# Reshaping a minibinder against a bacterial DUF2283 protein

A glutamate on one strand of the target, a bacterial DUF2283 domain-containing protein, linked two helices of an 82-residue minibinder, forming a salt bridge with one and a hydrogen bond to the backbone of the other. All structures and outcomes here were computational predictions, not measurements.

Target sequence: MKVTYDSEVDILTILLSDAASEDSREDSPGVILDYDIEGNLIGLEILNASKRVENPLHLEHVITGISAQI

Starting binder: QRRIFRFKGIRYSLSYILARIKNLPEDLQKEAEKIIEEEEDEEEIIEKLLELIIKNFGKNKSKAIQLLFGHRAYEIYERALQ

Predicted complex (target, then binder):
Amino acid sequence: MKVTYDSEVDILTILLSDAASEDSREDSPGVILDYDIEGNLIGLEILNASKRVENPLHLEHVITGISAQI
Amino acid sequence: QRRIFRFKGIRYSLSYILARIKNLPEDLQKEAEKIIEEEEDEEEIIEKLLELIIKNFGKNKSKAIQLLFGHRAYEIYERALQ
């Protein structure tokens, strides 16, 4: 999973897989979902991300649960 | 008939393009909507929309592609430049 924030365009991108995008749609204002030819979600974009998150330059990746230790 | 926009081997619906346009500044949104209404050729629409963003939004072509078509089209364009 790759998370990218581009401050020049203010877009936060989350890529779930490297599959080619075949269809994209707006799920809600400024939230774009990308799908492959089979209809699997492969990524998303958050437009105007600085208006949705307090600090788009900051990412916390927290793993929880019993099996998360090893 | 459904309108399909093609860029860098990716297909985009009109609703996708309109969603991207809604996240531009309001003055650019009006001009972009006018381009879509006045032009019938999807390739000409794409060219004019990219020119609009580059000229009025202060973005280079790579960033205009990212704004209008998203990250995957941006990556394809950037790799072709290298």

Each mutant carried substitutions in the binder and was compared with the reference, the best design up to that point.

## 1. Gln29Arg and Gln66Tyr

Gln29 made no lasting target contact, while Gln66 in helix 4 rested against target Val9. The mutant outperformed the starting design in silico and became the reference. Arg29 remained unengaged, but Tyr66 packed against target Asp6, Val9 and Ile11 and hydrogen-bonded to Thr13. The tyrosine probably helped by covering a hydrophobic patch while offering its hydroxyl to a polar neighbour.

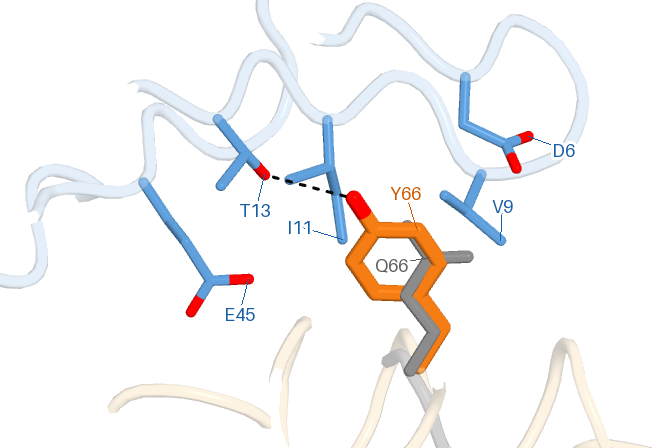
Gln66Tyr, with the old side chain gray, the new one orange, and target residues including Asp6, Val9, Ile11 and Thr13 blue. These views use one predicted model apiece and draw its polar contacts as dashes; only those that persist from model to model count as bonds in the text.

## 2. Ala19Leu, Asn23Tyr and Arg72Phe

In helix 1, Ala19 touched target Glu26, and Asn23 met target Leu47 and hydrogen-bonded to Asn48. Arg72 in helix 5 lay against target Ser21. This combination scored far below the reference, with no reliable binding arrangement. Bulkier side chains may have crowded helix 1 against the target.

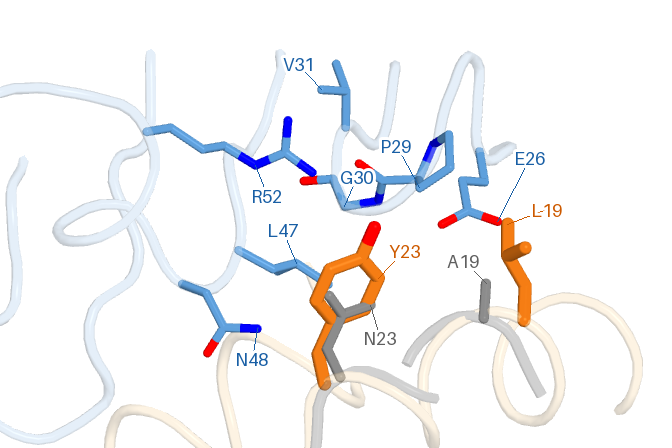
Asn23Tyr and Ala19Leu overlaid on the reference pose, with target Glu26, Leu47 and Asn48.

## 3. Ala19Phe, Lys63His and His71Tyr

Ala19 bordered target Glu26, Lys63 in helix 4 formed salt bridges with target Asp6 and Glu8, and His71 in helix 5 covered target Thr13 and Leu15. The substitutions were predicted to weaken binding greatly. Phe19 added contacts with target Arg25 and Ile32, and Tyr71 with target Thr4, but His63 lacked the salt bridges. Lost charge pairing may have outweighed the extra packing.

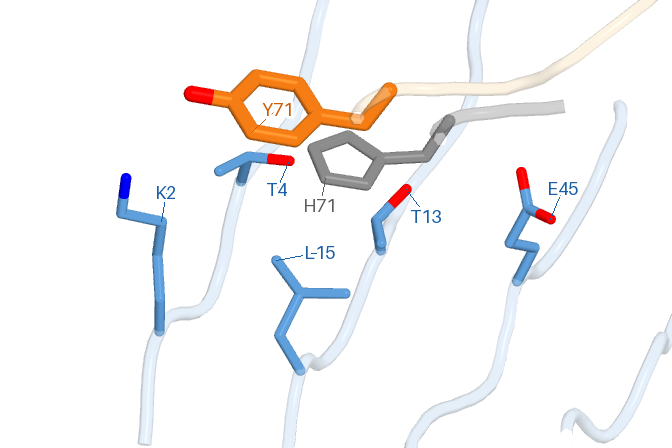
His71Tyr with target Thr4, Thr13 and Leu15.

## 4. Tyr16Trp, Lys22Asp and Lys63Asn

Tyr16 in helix 1 leaned on target Ser24 and Ile32, Lys22 paired with target Glu26, and Lys63 with target Asp6 and Glu8. The mutant was a much poorer predicted binder and could not be placed confidently. Removing both lysines from acidic surroundings, and adding a negative charge there, was a plausible cause.

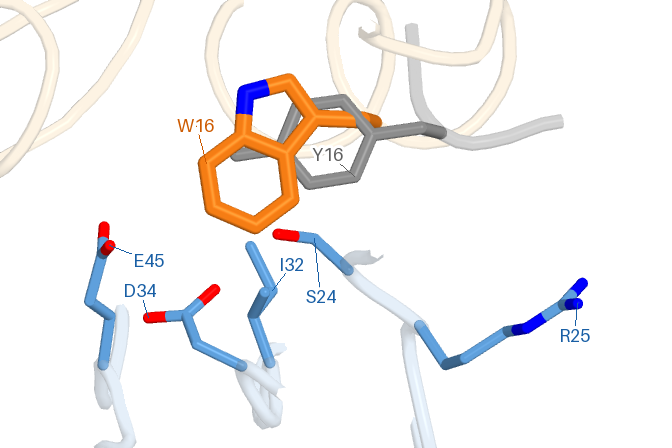
Tyr16Trp with target Ser24, Arg25 and Ile32.

## 5. Ile21Val and Arg72Gln

Ile21 in helix 1 had no steady partner on the target, whereas Arg72 touched target Ser21. The pair underperformed in silico. The binder adopted a different pose, with Gln72 hydrogen-bonded to target Lys2. The contacts did not reveal which substitution caused the shift.

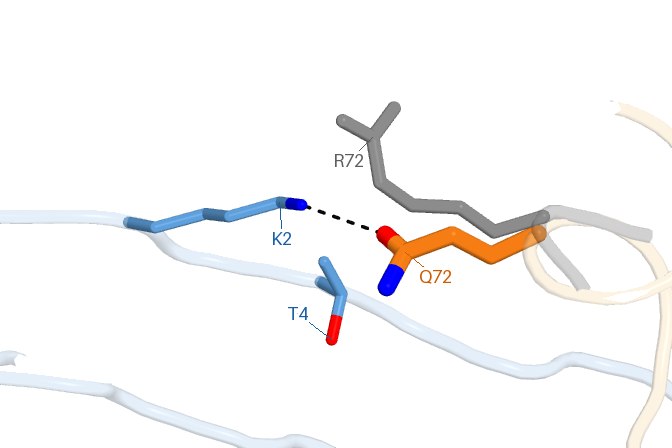
Arg72Gln with target Lys2 and Thr4, the old binder overlaid on the new pose.

## 6. Asn23Asp, Gly70Leu and Arg72Ala

Asn23 hydrogen-bonded to target Asn48, the loop residue Gly70 grazed target Glu45, and Arg72 met target Ser21. By the score, the mutant was far inferior, and its placement was uncertain. Leucine may not have fitted the glycine's space, and aspartate lacked asparagine's side-chain hydrogen-bond donor.

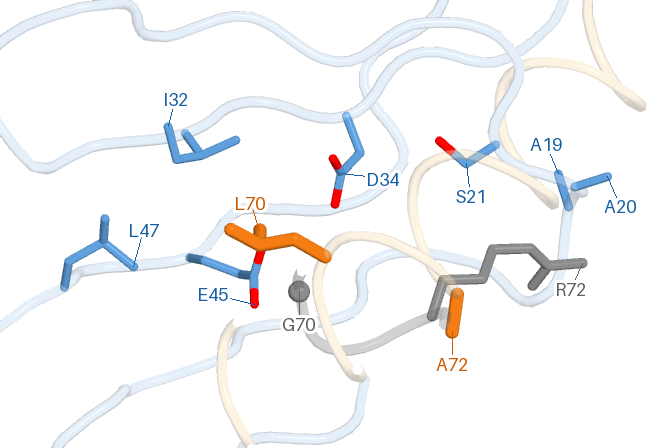
Arg72Ala and Gly70Leu overlaid on the reference pose, with target Ser21 and Glu45.

## 7. Tyr16Ile, Asn23Lys and Lys59Glu

Tyr16 contacted target Ser24 and Ile32, Asn23 met target Leu47 and Asn48, and the loop residue Lys59 hydrogen-bonded to the backbone of target Glu8. Predicted binding weakened sharply, leaving no dependable pose. Glu59 may have been repelled by target Glu8, though either helix 1 substitution could also have been responsible.

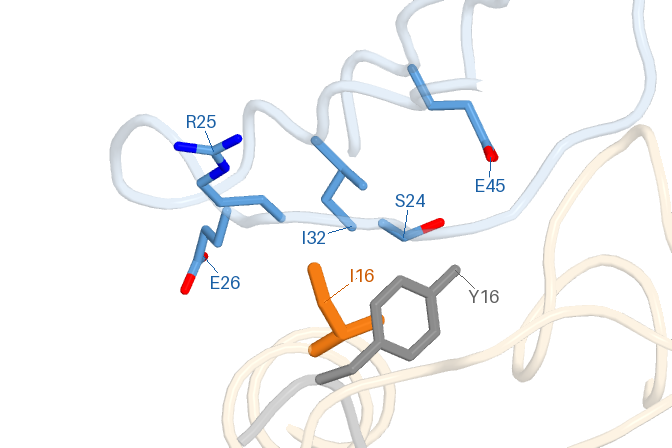
Tyr16Ile with target Ser24, Glu26 and Ile32.

## 8. Tyr16Leu, Arg20Asn and Tyr66Val

Arg20 in helix 1 supplied the salt bridge to target Glu45, while Tyr16 and Tyr66 covered the patches around target Ile32 and Val9, respectively. The mutant underperformed heavily in silico, and no convincing complex emerged. The shorter side chains probably could not reach the same partners.

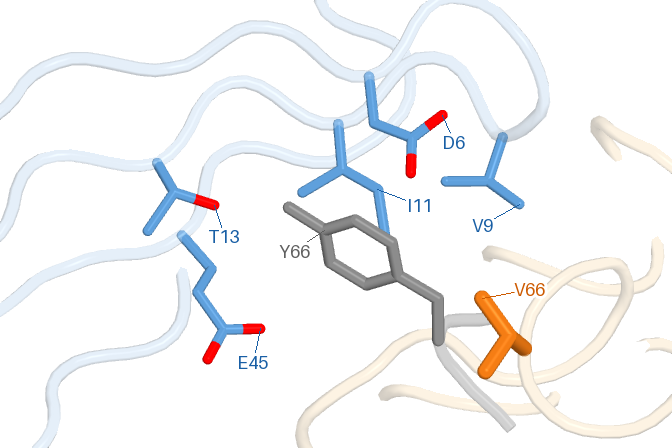
Tyr66Val with target Val9, Ile11 and Thr13.

## 9. Tyr16Thr, Lys59His and Arg72Glu

Tyr16 lay against target Ser24 and Ile32, Lys59 bonded to target Glu8, and Arg72 touched target Ser21. The result scored below the reference. Thr16 hydrogen-bonded to the target backbone at Ser24 and Glu26, Glu72 did so at Ser21, and the backbone of binder Arg11 paired with target Glu22 and Ser24. However, binder Lys22 lost its salt bridge, and binder Lys63 and His71 lost some packing, which may have cost more than the new bonds returned.

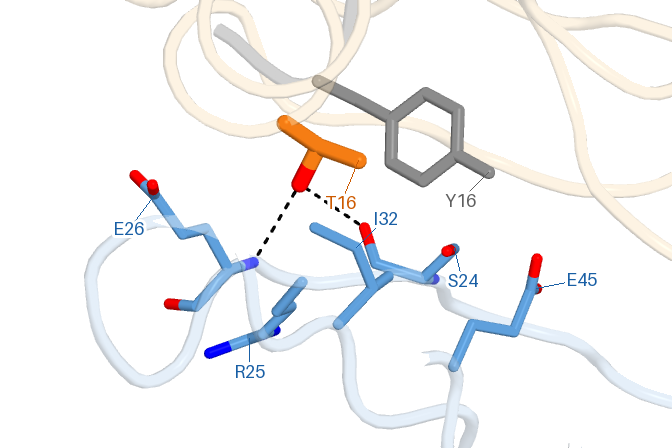
Tyr16Thr with target Ser24, Glu26 and Ile32.

## 10. Asn23Ser, His71Thr and Tyr74Asp

Asn23 engaged target Leu47 and Asn48, His71 covered target Thr13 and Leu15, and Tyr74 in helix 5 brushed target Asp6. This was a far poorer predicted binder, with no trustworthy pose. Smaller side chains probably sacrificed packing, and Asp74 may have repelled target Asp6.

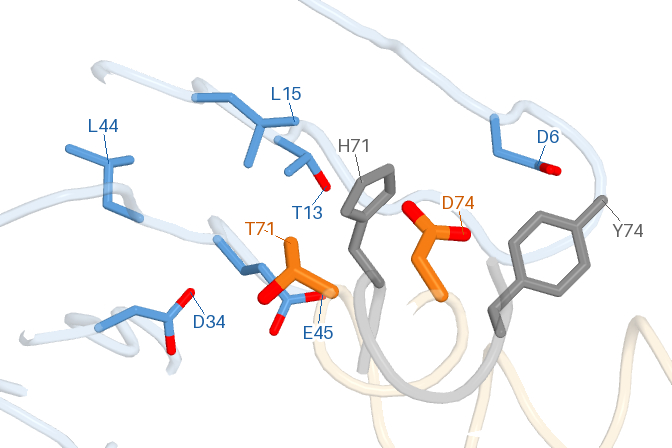
His71Thr and Tyr74Asp overlaid on the reference pose, with target Asp6, Thr13 and Leu15.

## 11. Lys59Ala, Lys63Pro and Tyr66Gln

All three original residues contacted the target stretch from Asp6 to Val9. Replacing them was predicted to weaken binding severely, and the binder's position was unresolved. Besides removing positive charges and a ring, the substitutions introduced a proline that may have disrupted helix 4.

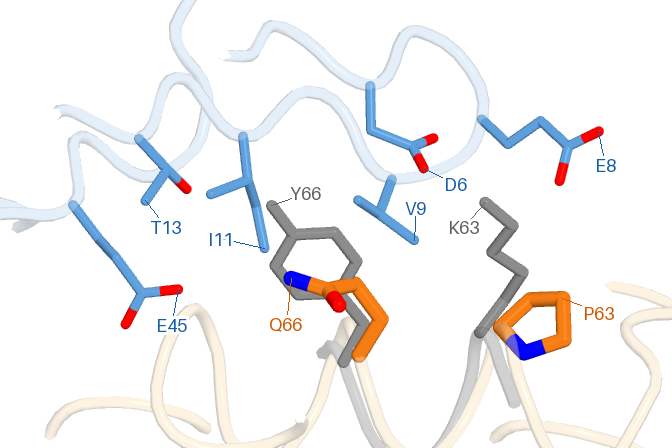
Tyr66Gln and Lys63Pro overlaid on the reference pose, with target Asp6, Glu8 and Val9.

## 12. Tyr16Phe, Lys59Gly and Arg72Gly

Tyr16 met target Ser24 and Ile32, while Lys59 and Arg72 reached target Glu8 and Ser21, respectively. The mutant was inferior by the score. Phe16 preserved the packing, but neither glycine held a contact. Binder Lys22 also lost its salt bridge, and binder Arg2 approached target Arg25, so poorer electrostatics may have contributed.

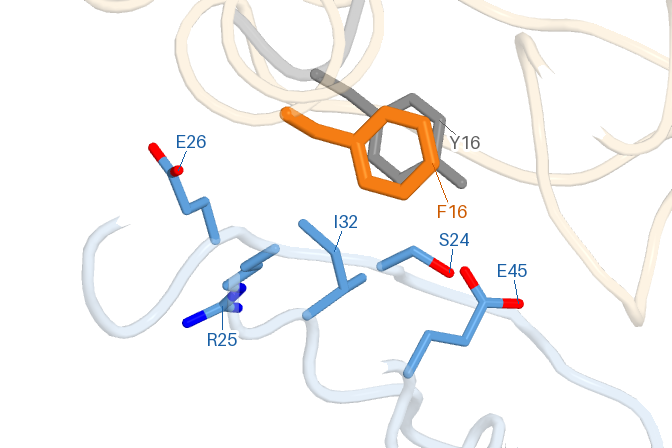
Tyr16Phe with target Ser24, Arg25 and Ile32.

## 13. Tyr66Thr and Gly70Tyr

Tyr66 spanned target Asp6, Val9, Ile11 and Thr13, while Gly70 only skimmed target Glu45. The pair scored far below the reference and gave no reliable arrangement. A ring in the loop apparently could not replace the one on helix 4, and may itself have caused crowding.

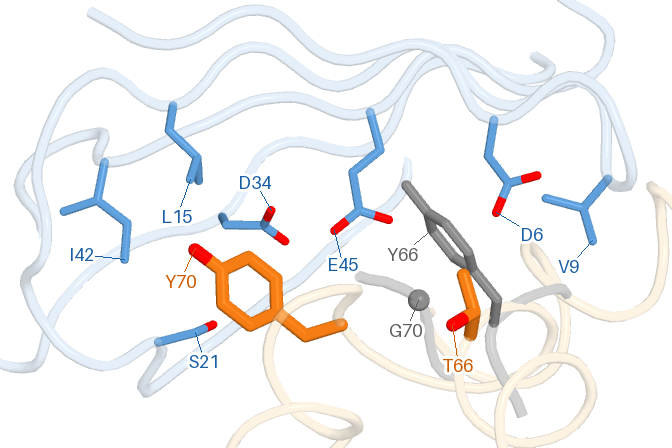
Tyr66Thr and Gly70Tyr with target Val9, Leu15, Asp34 and Glu45.

## 14. Asn56Lys, Lys59Leu and His71Trp

Asn56 in helix 3 had no stable target contact, Lys59 bonded to the backbone of target Glu8, and His71 rested on target Thr13 and Leu15. The mutant was a better predicted binder and became the reference.

Trp71 extended the packing to target Thr4 and kept a backbone hydrogen bond to target Glu45. Leu59 lay against target Glu8, Lys56 stayed unengaged, and binder Asn23 gained a hydrogen bond to target Arg52. The broad indole ring probably covered the target's strands more fully, although its effect was not isolated.

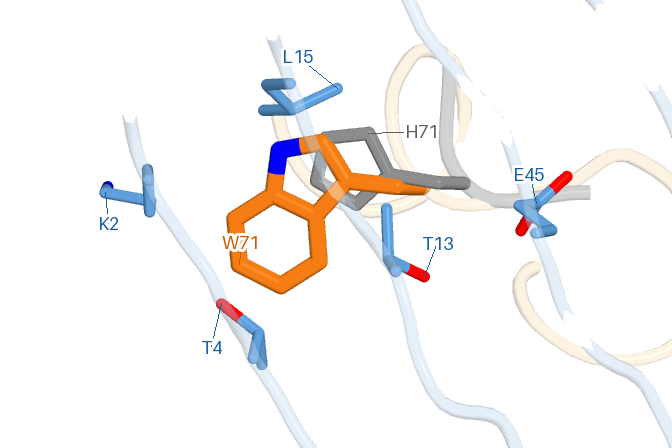
His71Trp with target Thr4, Thr13, Leu15 and Glu45.

## 15. Arg11Gln, Phe57Met and Arg72Gln

Arg11 in strand 2 grazed target Glu22, and Phe57 in helix 3 lacked a steady target contact. Arg72 now hydrogen-bonded to the target backbone at Ser17 and Ile42. The mutant scored above the reference and replaced it.

Gln72 packed against target Ser21 and hydrogen-bonded to its backbone. Gln11 and Met57 made no lasting contacts, and binder Tyr16 left target Ile32. These changes did not clearly explain the gain. Since Arg72Gln had also appeared in the poorer mutant 5, the accompanying substitutions probably mattered.

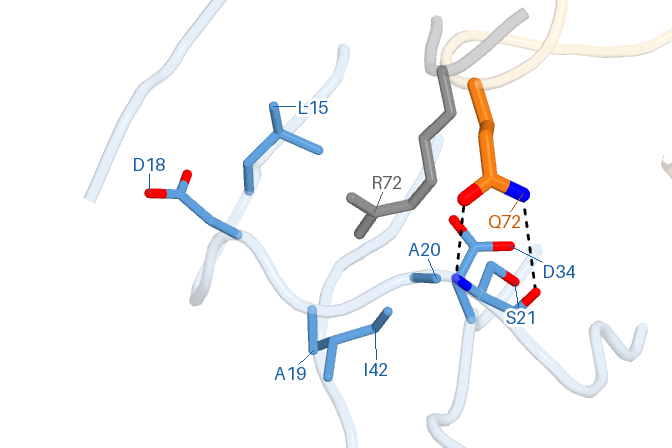
Arg72Gln with target Ala19, Ser21 and Ile42.

## 16. Ile21Leu, Asn23Lys and Trp71Glu

Ile21 had no regular target partner, Asn23 hydrogen-bonded to target Asn48 and Arg52, and Trp71 covered target Thr4, Thr13 and Leu15. The mutant underperformed by a wide margin in silico. In its altered pose, Lys23 merely brushed target Glu8 and Val9, while Leu21 and Glu71 held no contacts. Lysine near target Arg52 and glutamate over target Leu15 were probably poor matches for the original site.

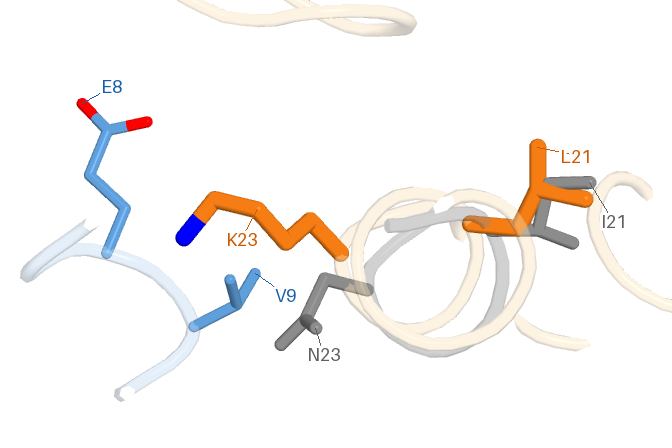
Asn23Lys and Ile21Leu with target Glu8 and Val9, the old binder overlaid on the new pose.

## What the predictions favored

The best design was mutant 15, which scored far above the start and had a confidently predicted interface. It carried Arg11Gln, Gln29Arg, Asn56Lys, Phe57Met, Lys59Leu, Gln66Tyr, His71Trp and Arg72Gln.

Final binder: QRRIFRFKGIQYSLSYILARIKNLPEDLRKEAEKIIEEEEDEEEIIEKLLELIIKKMGLNKSKAIYLLFGWQAYEIYERALQ

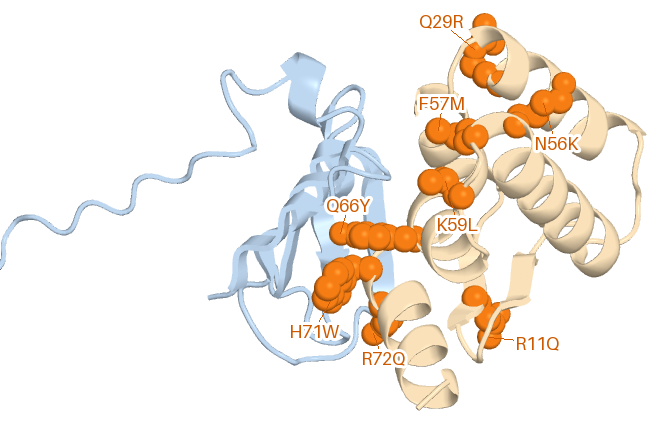
The final complex, with the target pale blue, the binder pale orange, and side chains that differ from the start as orange spheres.

The predictions favored large aromatic residues over the target's strands: Tyr66 at target Ile11, Thr13 and the adjoining Val9, and Trp71 at target Thr4, Thr13 and Leu15. They also favored keeping positive charges opposite the target's acids, with Arg20 facing Glu45, Lys22 facing Glu26, and Lys63 facing Asp6 and Glu8. A neutral amide suited binder position 23, beside target Asn48 and Arg52, while positions 59 and 72 could do without their charges.

Because substitutions always came in groups, these preferences remained inferences. The changes to avoid appeared to be enlarging binder Ala19 or Gly70, replacing Tyr16 or Asn23, shrinking the side chains at 66 and 71, and giving up salt bridges, even in exchange for new contacts elsewhere.